# Sequence changes in a minibinder against 4-diphosphocytidyl-2-C-methyl-D-erythritol kinase

The target is bacterial 4-diphosphocytidyl-2-C-methyl-D-erythritol kinase.

Target sequence: MKGSEWTERANAKINLGLKILGKRSDGYHDILSVVQGIDLADTLHFKFAQHSSMTCTSPDIPCNRDNLVMRALALFSQRAPVSCQPLAVHLEKHTPMGAGLGGGSADAAATLRALNALHDRPFDAEGLRVLAAELGSDIPFLVEGGTAVMRGRGEVLQPLDWLGDVYYVLVYPDVAVSTAWAYDHVDLTLTDQNPYTTFVNSLSGGCVNCWELMEVLENDFLPVVESAYPIVATLRSHLEQTGARATSMSGSGSTVYGLFDDRNAALKAEKKLRARGHRSFFCQPLVSDTYN

Starting binder sequence: MITQEELVEIVNEVLAERESEIGLRVKDQGDGNVAVLDADGRHLFNISFDIYLQSDVETYSEKVELAQEVAEDIYDANEFAQQEELARRR

A model of the two together, with the target as the first chain:
């Protein structure tokens, strides 16, 4: 047991479209979004230790009790039906925080998976999702990854099989958009007859074709974010000019992405953005059951 | 019981006395967060002090023992920071 290391990937996600369906009586909004895990990831290292601890490579990420990794450690220890061994956790950050990519939520999900594995899986898949939901509404998706329809506040998931080959180029313009601000500024004049909503609600067979989805791709936050931060529109235009078949923004932003059908075109586009000094990434979809 | 400021001070004393060729230091960031710096003041990584601050220590000897444990954790984490730095270089 001593000296054993466990390494876990914390894969980011993108929103392949996002619609705000309405405001709830509790003041939150219902959403509809196809979410997908991508191969951009943080890496977490776990080692049995005398005391639980957390370290992180990024100077911009506090390691304290408010950090979702620390909260995941505490929650798992509190709820597990077994005595939990202390763990030292080292987080190698690669996914930008606050960028619409679920970086911190993915780190928490990875922590729960690692803790479960290291303690002989006291939780089954549903139990782990329940713990994840207590930490954040988007964390249950990130426990398993893959592709899913996300409803409610983000906690209601319908898994999908992904059809088609696609390559992503992501670019984060170093603008942190507050989700609360984004909701306060979005136009809530919504209709039920939106092509994205119609398409996503028709996925009763549990499969999504990437080329059909790309034809209806929309994000309700995109207009307000582009208006406030024109760099977002500029970067979407650059992706289109370099061969993206479709472009959008993940979550409430500010990360912009392009969908490519040609790997070399995607790699070339990413390198151009990086050469201009942008924080850009070449990514591919994760398949279902990545963490089994 | 120990405060974050007190633990930071003792950890720096322990790091200095270990005669490490690396020359690591810690800088208090508040709210359970502490930065680890190299000899040139360059940031290497952050470390959480929240769990250490829950320790039931009363005497200076017990506080020094806790600080020794923190220093060991810092050196262990430094291996990952150095590996990460080398991976970035061409």
């Amino acid at each position: 047991m001593k000296g054993s290391e466990w390494t876990e990937r914390a894969n980011a996600k993108i929103n392949l479209g996002l619609k705000i369906l309405g405001k709830r009586s509790d003041g939150y909004h219902d959403i509809l979004s196809v979410v997908q895990g991508i191969d951009l990831a943080d890496t977490l290292h776990f080692k049995f230790a005398q005391h639980s601890s957390m370290t992180c490579t990024s100077p911009d990420i506090p390691c304290n009790r408010d950090n979702l990794v620390m909260r995941a450690l505490a929650l798992f220890s509190q709820r597990a039906p077994v005595s939990c061994q202390p763990l030292a956790v080292h987080l190698e950050k690669h996914t930008p925080m606050g960028a619409g990519l679920g970086g911190g939520s993915a780190d928490a999900a990875a922590t729960l998976r690692a803790l479960n594995a290291l303690h002989d899986r006291p939780f089954d898949a549903e139990g782990l999702r329940v713990l994840a939901a207590e930490l954040g509404s988007d964390i249950p998706f990130l426990v398993e990854g893959g592709t899913a329809v996300m409803r409610g506040r983000g906690e209601v998931l319908q898994p999908l099989d992904w059809l088609g080959d696609v390559y992503y180029v992501l670019v984060y313009p170093d603008v942190a958009v507050s989700t609360a601000w984004a909701y306060d500024h979005v136009d809530l004049t919504l209709t039920d007859q939106n092509p994205y909503t119609t398409f996503v609600n028709s996925l009763s067979g549990g499969c999504v074709n990437c080329w059909e989805l790309m034809e209806v791709l929309e994000n309700d936050f995109l207009p307000v974010v582009e208006s406030a931060y024109p760099i977002v529109a500029t970067l979407r235009s650059h992706l289109e000019q370099t061969g993206a078949r479709a472009t959008s923004m993940s979550g409430s932003g500010s990360t912009v992405y392009g969908l490519f059908d040609d790997r070399n075109a995607a790699l070339k586009a990413e390198k151009k953005l990086r050469a201009r000094g942008h924080r850009s990434f070449f990514c591919q979809p994760l398949v279902s059951d990545t963490y089994n | 019981m120990i405060t974050q400021e007190e633990l930071v001070e003792i950890v720096n004393e322990v790091l200095a006395e270990r005669e490490s060729e690396i020359g690591l230091r810690v800088k208090d960031q508040g709210d359970g967060n502490v930065a680890v710096l190299d000899a040139d003041g360059r940031h290497l990584f952050n470390i959480s002090f929240d769990i250490y601050l829950q320790s039931d220590v009363e005497t200076y000897s017990e506080k020094v023992e806790l600080a020794q444990e923190v220093a060991e954790d810092i050196y262990d984490a430094n291996e990952f920071a150095q590996q990460e730095e080398l991976a970035r270089r061409r």

All structures and effects of sequence changes described here are computational predictions rather than measurements.

## Trial 1. Positions 45 and 76

The starting binder, which serves as the first reference, receives F to K at position 45 and D to E at position 76. F45 rests against target T55, while D76 has no stable partner. These changes likely make it a far looser binder.

The variant cannot be placed reliably on the target. Putting a charge where an aromatic ring packs may be costly, but neither change is tested alone.

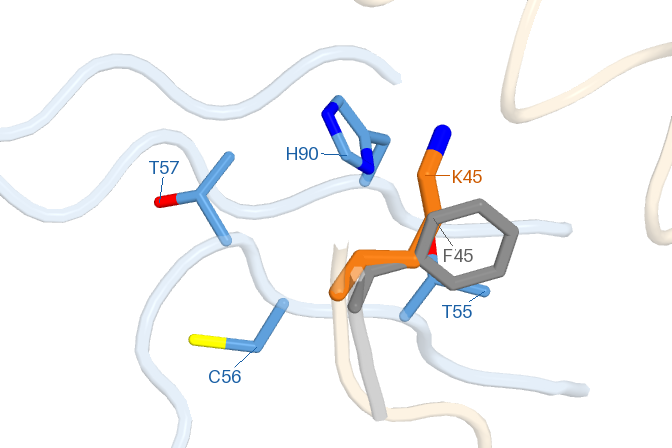
F to K at binder position 45, with the old side chain in gray, the new one in orange, and target T55, C56, T57 and H90 in blue. Only one of the repeated predictions is pictured each time, with dashes for its possible hydrogen bonds; the text goes by what most predictions agree on, which may be fewer bonds.

## Trial 2. Positions 33 and 80

This trial combines N to S at position 33 with F to Y at position 80. N33 touches target P62 and hydrogen-bonds to the target backbone at C63; F80 lies against target H45 and H90. The pair is predicted to strongly disfavor complex formation.

No dependable bound arrangement emerges. Serine may be too short to reach the backbone as asparagine does, although this trial alone cannot separate the changes.

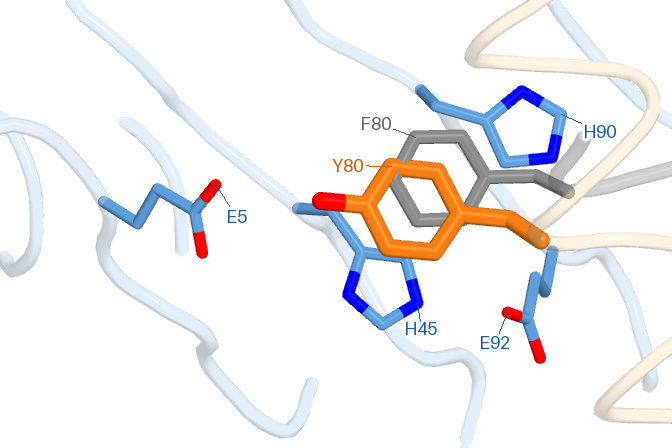
F to Y at binder position 80, with target E5, H45, H90 and E92.

## Trial 3. Position 80

F to Y at position 80 is now made alone, adding a hydroxyl to the ring that meets target H45 and H90. For this variant, predicted affinity rises, and it becomes the reference.

Y80 keeps both histidine contacts, so its partners do not explain the gain, though a hydroxyl may suit these polar surroundings. The result also implicates the serine at binder position 33 in the previous loss.

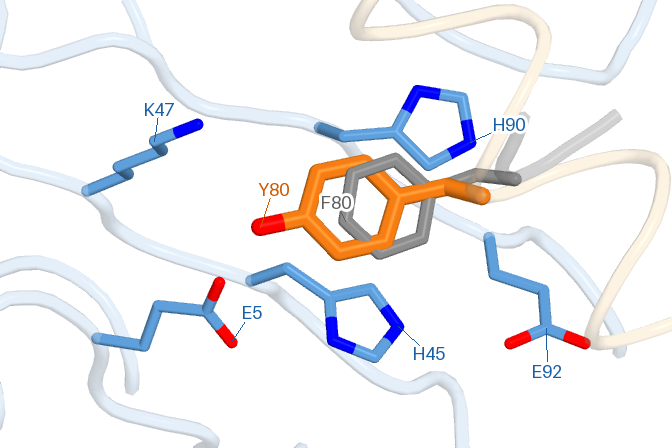
F to Y at binder position 80, with target E5, H45, K47, H90 and E92.

## Trial 4. Positions 51 and 52

The binder's second helix receives I to M at position 51 and Y to F at position 52. I51 contacts target S52, S53 and M70, while Y52 only grazes the two serines. With both introduced, the predicted verdict for binding is a large improvement, and both are carried forward.

M51 touches only target S52, while F52 settles against target H51 and S53. Binder S55 gains a hydrogen bond to target H51 and binder E69 reaches target Q50, although binder R88 loses its salt bridge to target E92. The pair may seat the binder better along the target's H51 loop, but the credit cannot be divided.

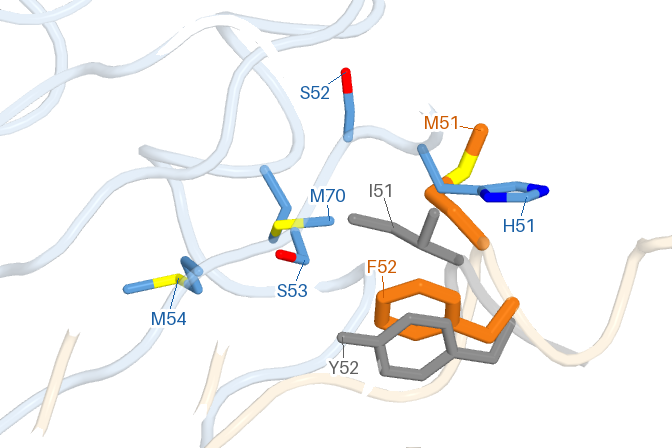
I to M at binder position 51 and Y to F at position 52, with target H51, S52, S53 and M70.

## Trial 5. Positions 46 and 47

The binder's third strand receives N to V at position 46 and I to L at position 47. N46 pairs backbone to backbone with target C56 and hydrogen-bonds to the target backbone at S58, P59 and I61; I47 touches target T55. The substitutions are expected to sharply reduce affinity.

The strand pairing survives and L47 still meets target T55, but V46 merely leans on target P59 and C63. Valine's side chain cannot form hydrogen bonds, which plausibly explains the loss, though leucine may contribute.

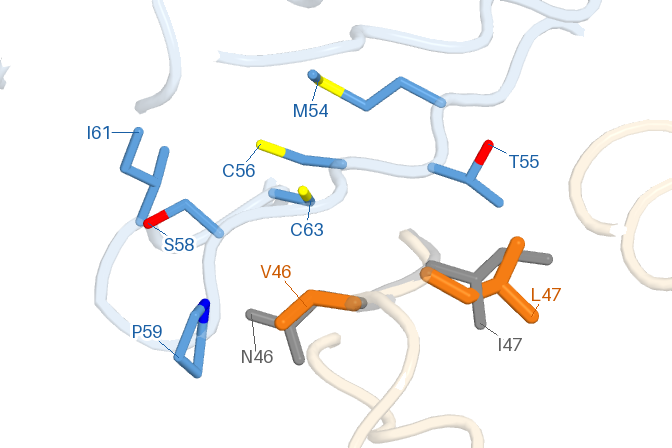
N to V at binder position 46 and I to L at position 47, with target T55, C56, S58, P59, I61 and C63.

## Trial 6. Position 73

D to Q at position 73 alters a residue of the binder's third helix that hydrogen-bonds to target S53. The change likely makes the binder neither tighter nor looser than the reference, which stands.

Q73 keeps that bond, adds one to the backbone of target H51 and touches target A88. Binder N46 and S48 each lose a hydrogen bond, however, so gains and losses may cancel.

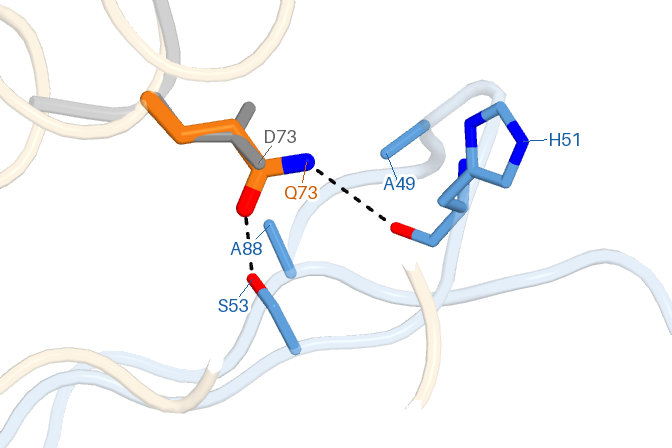
D to Q at binder position 73, with target A49, H51, S53 and A88.

## Trial 7. Positions 80 and 88

The same helix receives Y to N at position 80 and R to I at position 88. Y80 lies against target H45 and H90, while R88 just brushes target H94. Together, the changes likely disfavor complex formation by a wide margin.

N80 retains only target H90, and I88 has no lasting contact. Loss of a ring broad enough to span both histidines is the likelier cause, although it is not isolated.

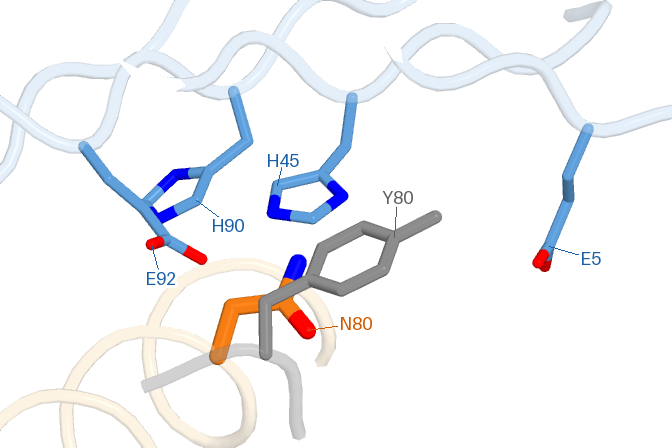
Y to N at binder position 80, with target E5, H45, H90 and E92.

## Trial 8. Positions 49 and 77

Here F to W at position 49 accompanies A to N at position 77. F49 makes marginal contact with target C63, and A77 fits against target T55 and H90. Predicted affinity falls steeply relative to the reference.

The modelled complex is too uncertain to assign contacts. Both replacements are larger, and asparagine may crowd a space suited to a methyl group, but either could be responsible.

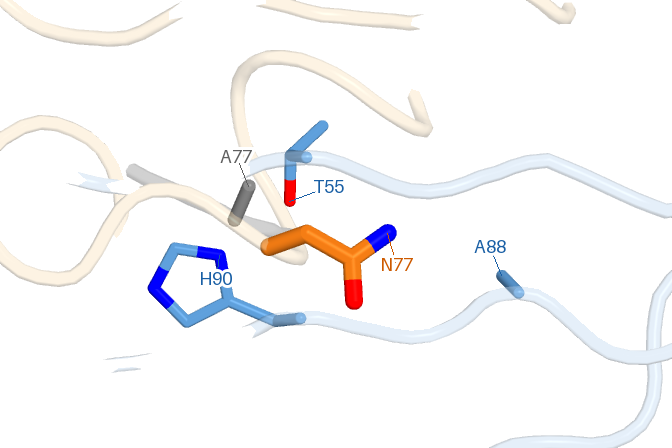
A to N at binder position 77, with target T55, A88 and H90.

## Trial 9. Positions 48 and 80

The changes are S to M at position 48 and Y to F at position 80. S48 hydrogen-bonds to the backbone of target M54 and touches target C63 and M70; Y80 meets target H45 and H90. If both are introduced, the expected result is impaired binding.

M48 spreads onto target N64 and R65, and F80 keeps both histidines, but binder D31 and N46 lose hydrogen bonds. Methionine may displace the neighboring target loop, yet undoing the favorable change of trial 3 could also account for the decline.

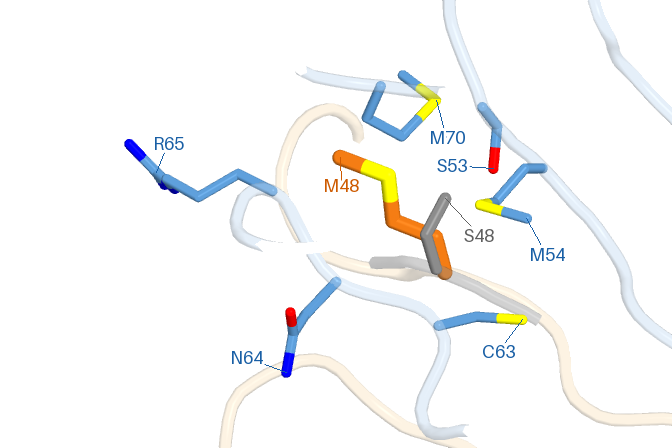
S to M at binder position 48, with target M54, C63, N64, R65 and M70.

## Trial 10. Position 84

E to Y at position 84 replaces a glutamate that hydrogen-bonds to target H94 and sits against the like-charged target E92. The substitution reduces predicted affinity.

Y84 contacts target T57, E92 and H94 and bonds to the backbone of target K93. The bond to H94 disappears, as does one from binder N46 to target S58. In this reference, those losses may outweigh any relief of charge repulsion.

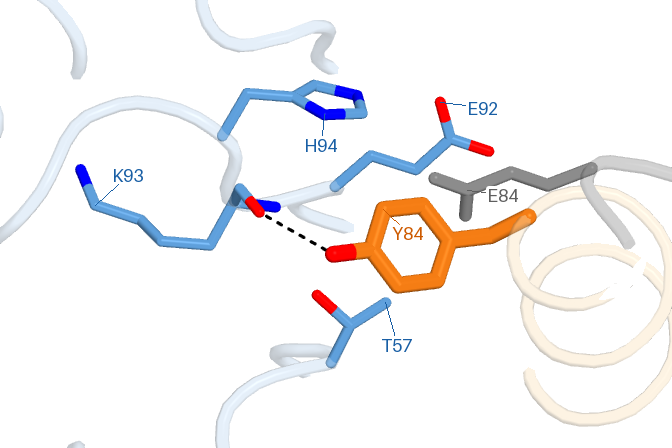
E to Y at binder position 84, with target T57, E92, K93 and H94.

## Trial 11. Positions 43 and 73

H to F at position 43 is paired with D to Q at position 73. H43, in a binder loop, touches target P59, and D73 bonds to target S53. The pair likely yields a tighter binder, which becomes the reference.

F43 covers target S58 and P59, while Q73 repeats its contacts from trial 6. Because Q73 alone is neutral, the gain probably comes from phenylalanine, whose nonpolar face suits a proline ring, though the two may cooperate.

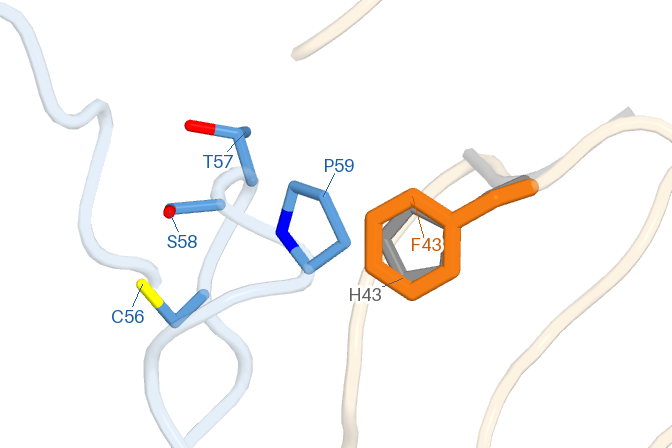
H to F at binder position 43, with target C56, T57, S58 and P59.

## Trial 12. Positions 55 and 69

This trial makes S to E at position 55 and E to D at position 69. Both original residues hydrogen-bond to target H51, and E69 also bonds to the target backbone at Q50 and H51. The changes likely leave complex formation essentially unaffected and are not kept.

E55 bonds to and rests on target H51, while the shorter D69 touches the loop without hydrogen bonds. New bonds from binder S48 to target S53 and C63 may compensate.

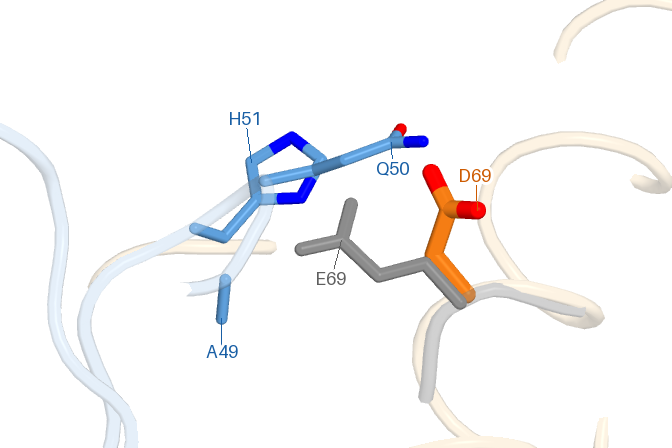
E to D at binder position 69, with target A49, Q50 and H51.

## Trial 13. Positions 84 and 85

E to Y at position 84 returns alongside E to H at position 85. E84 contacts target E92 and H94, whereas E85 has no consistent partner. Computed affinity stays about level, and the reference is retained.

Y84 lies along target T57, E92, K93 and H94, bonding to T57 and the K93 backbone; H85 scarcely reaches target T57. The broader contact seems to bring no net benefit.

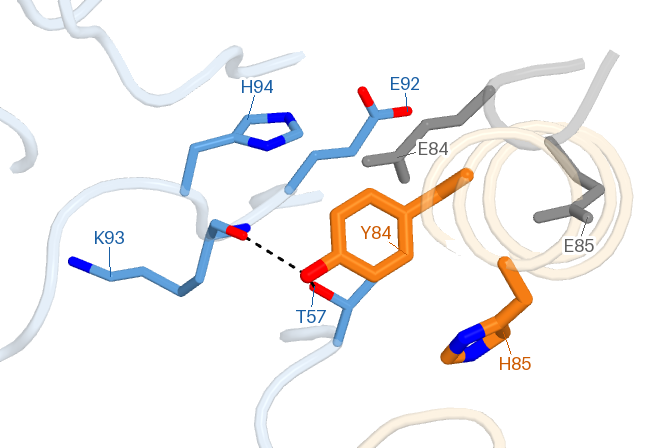
E to Y at binder position 84 and E to H at position 85, with target T57, E92, K93 and H94.

## Trial 14. Position 84

E to Y at position 84 is made alone on the current reference, again replacing the glutamate beside target E92 and H94. The predicted verdict for binding is no appreciable change, so E84 stays.

Y84 touches both residues without the hydrogen bond, and binder F43 gains contact with target T57. That contact may offset the cost seen in trial 10, where the binder has histidine at position 43.

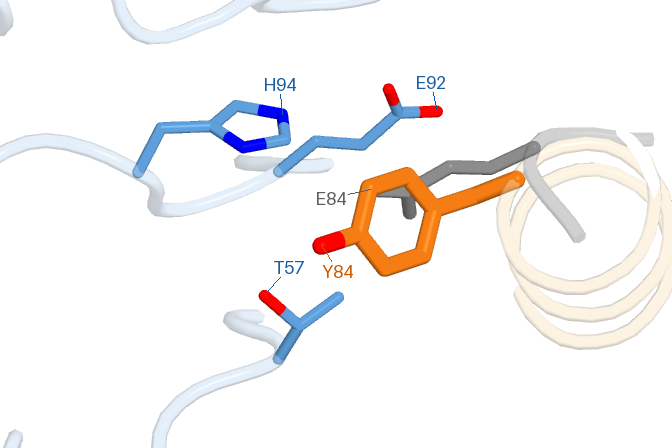
E to Y at binder position 84, with target T57, E92 and H94.

## Trial 15. Positions 48 and 51

S to L at position 48 is combined with M to T at position 51. S48 bonds to target M54 and touches target C63 and M70; M51 rests on target S52. The substitutions are predicted to reduce affinity.

L48 keeps the backbone pairing but contacts only target M54, and T51 adds a bond to the backbone of target S52. Binder D31 loses its hold on target N64 and R65. As in trial 9, bulk at position 48 may disturb that loop, though neither trial isolates it.

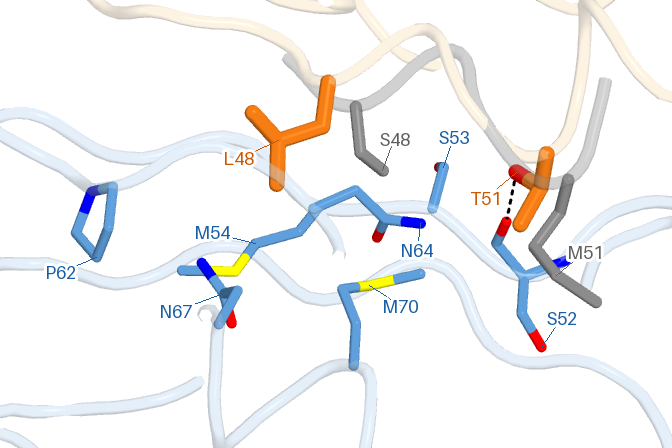
S to L at binder position 48 and M to T at position 51, with target S52, M54, N64 and M70.

## The resulting design and the target's preferences

The best design is that of trial 11, predicted to bind far better than the start, with a confidently modelled interface. It carries F43, M51, F52, Q73 and Y80.

Final binder sequence: MITQEELVEIVNEVLAERESEIGLRVKDQGDGNVAVLDADGRFLFNISFDMFLQSDVETYSEKVELAQEVAEQIYDANEYAQQEELARRR

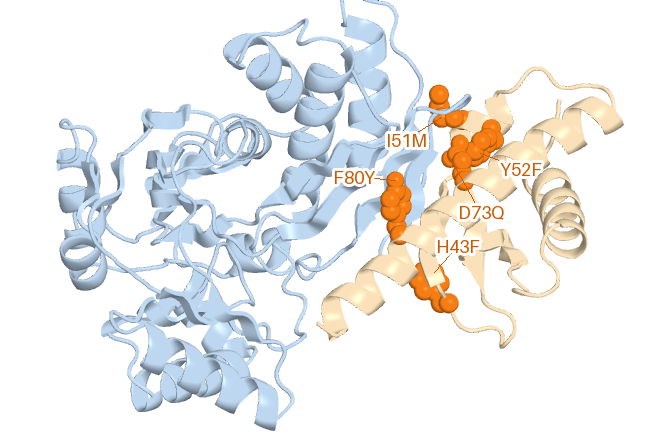
The whole final complex, with the target in pale blue, the binder in pale orange and side chains that differ from the start as orange spheres.

The predictions favor a binder strand that pairs with target M54 and C56 through positions 48 and 46, with nonpolar F45 and I47 against target T55. They favor a small serine at 48 and asparagines at 33 and 46, whose amides can bond to the target's loop backbone. Binder D31 and D50 form salt bridges with target R65, although neither is varied.

Around this strand, the predictions favor phenylalanine at 43 against target P59, methionine and phenylalanine together at 51 and 52 beside target H51 to S53, and tyrosine at 80 across target H45 and H90. In the final model, that tyrosine also hydrogen-bonds to target E5. Binder positions 55, 69 and 73 tolerate the polar alternatives tried.

Mostly on the evidence of paired changes, the predictions argue against a charge at 45, loss of the amide at 33 or 46, added bulk at 48, 49 or 77, and loss of the ring at 80. Tyrosine at 84 is at best neutral, even where it adds contacts.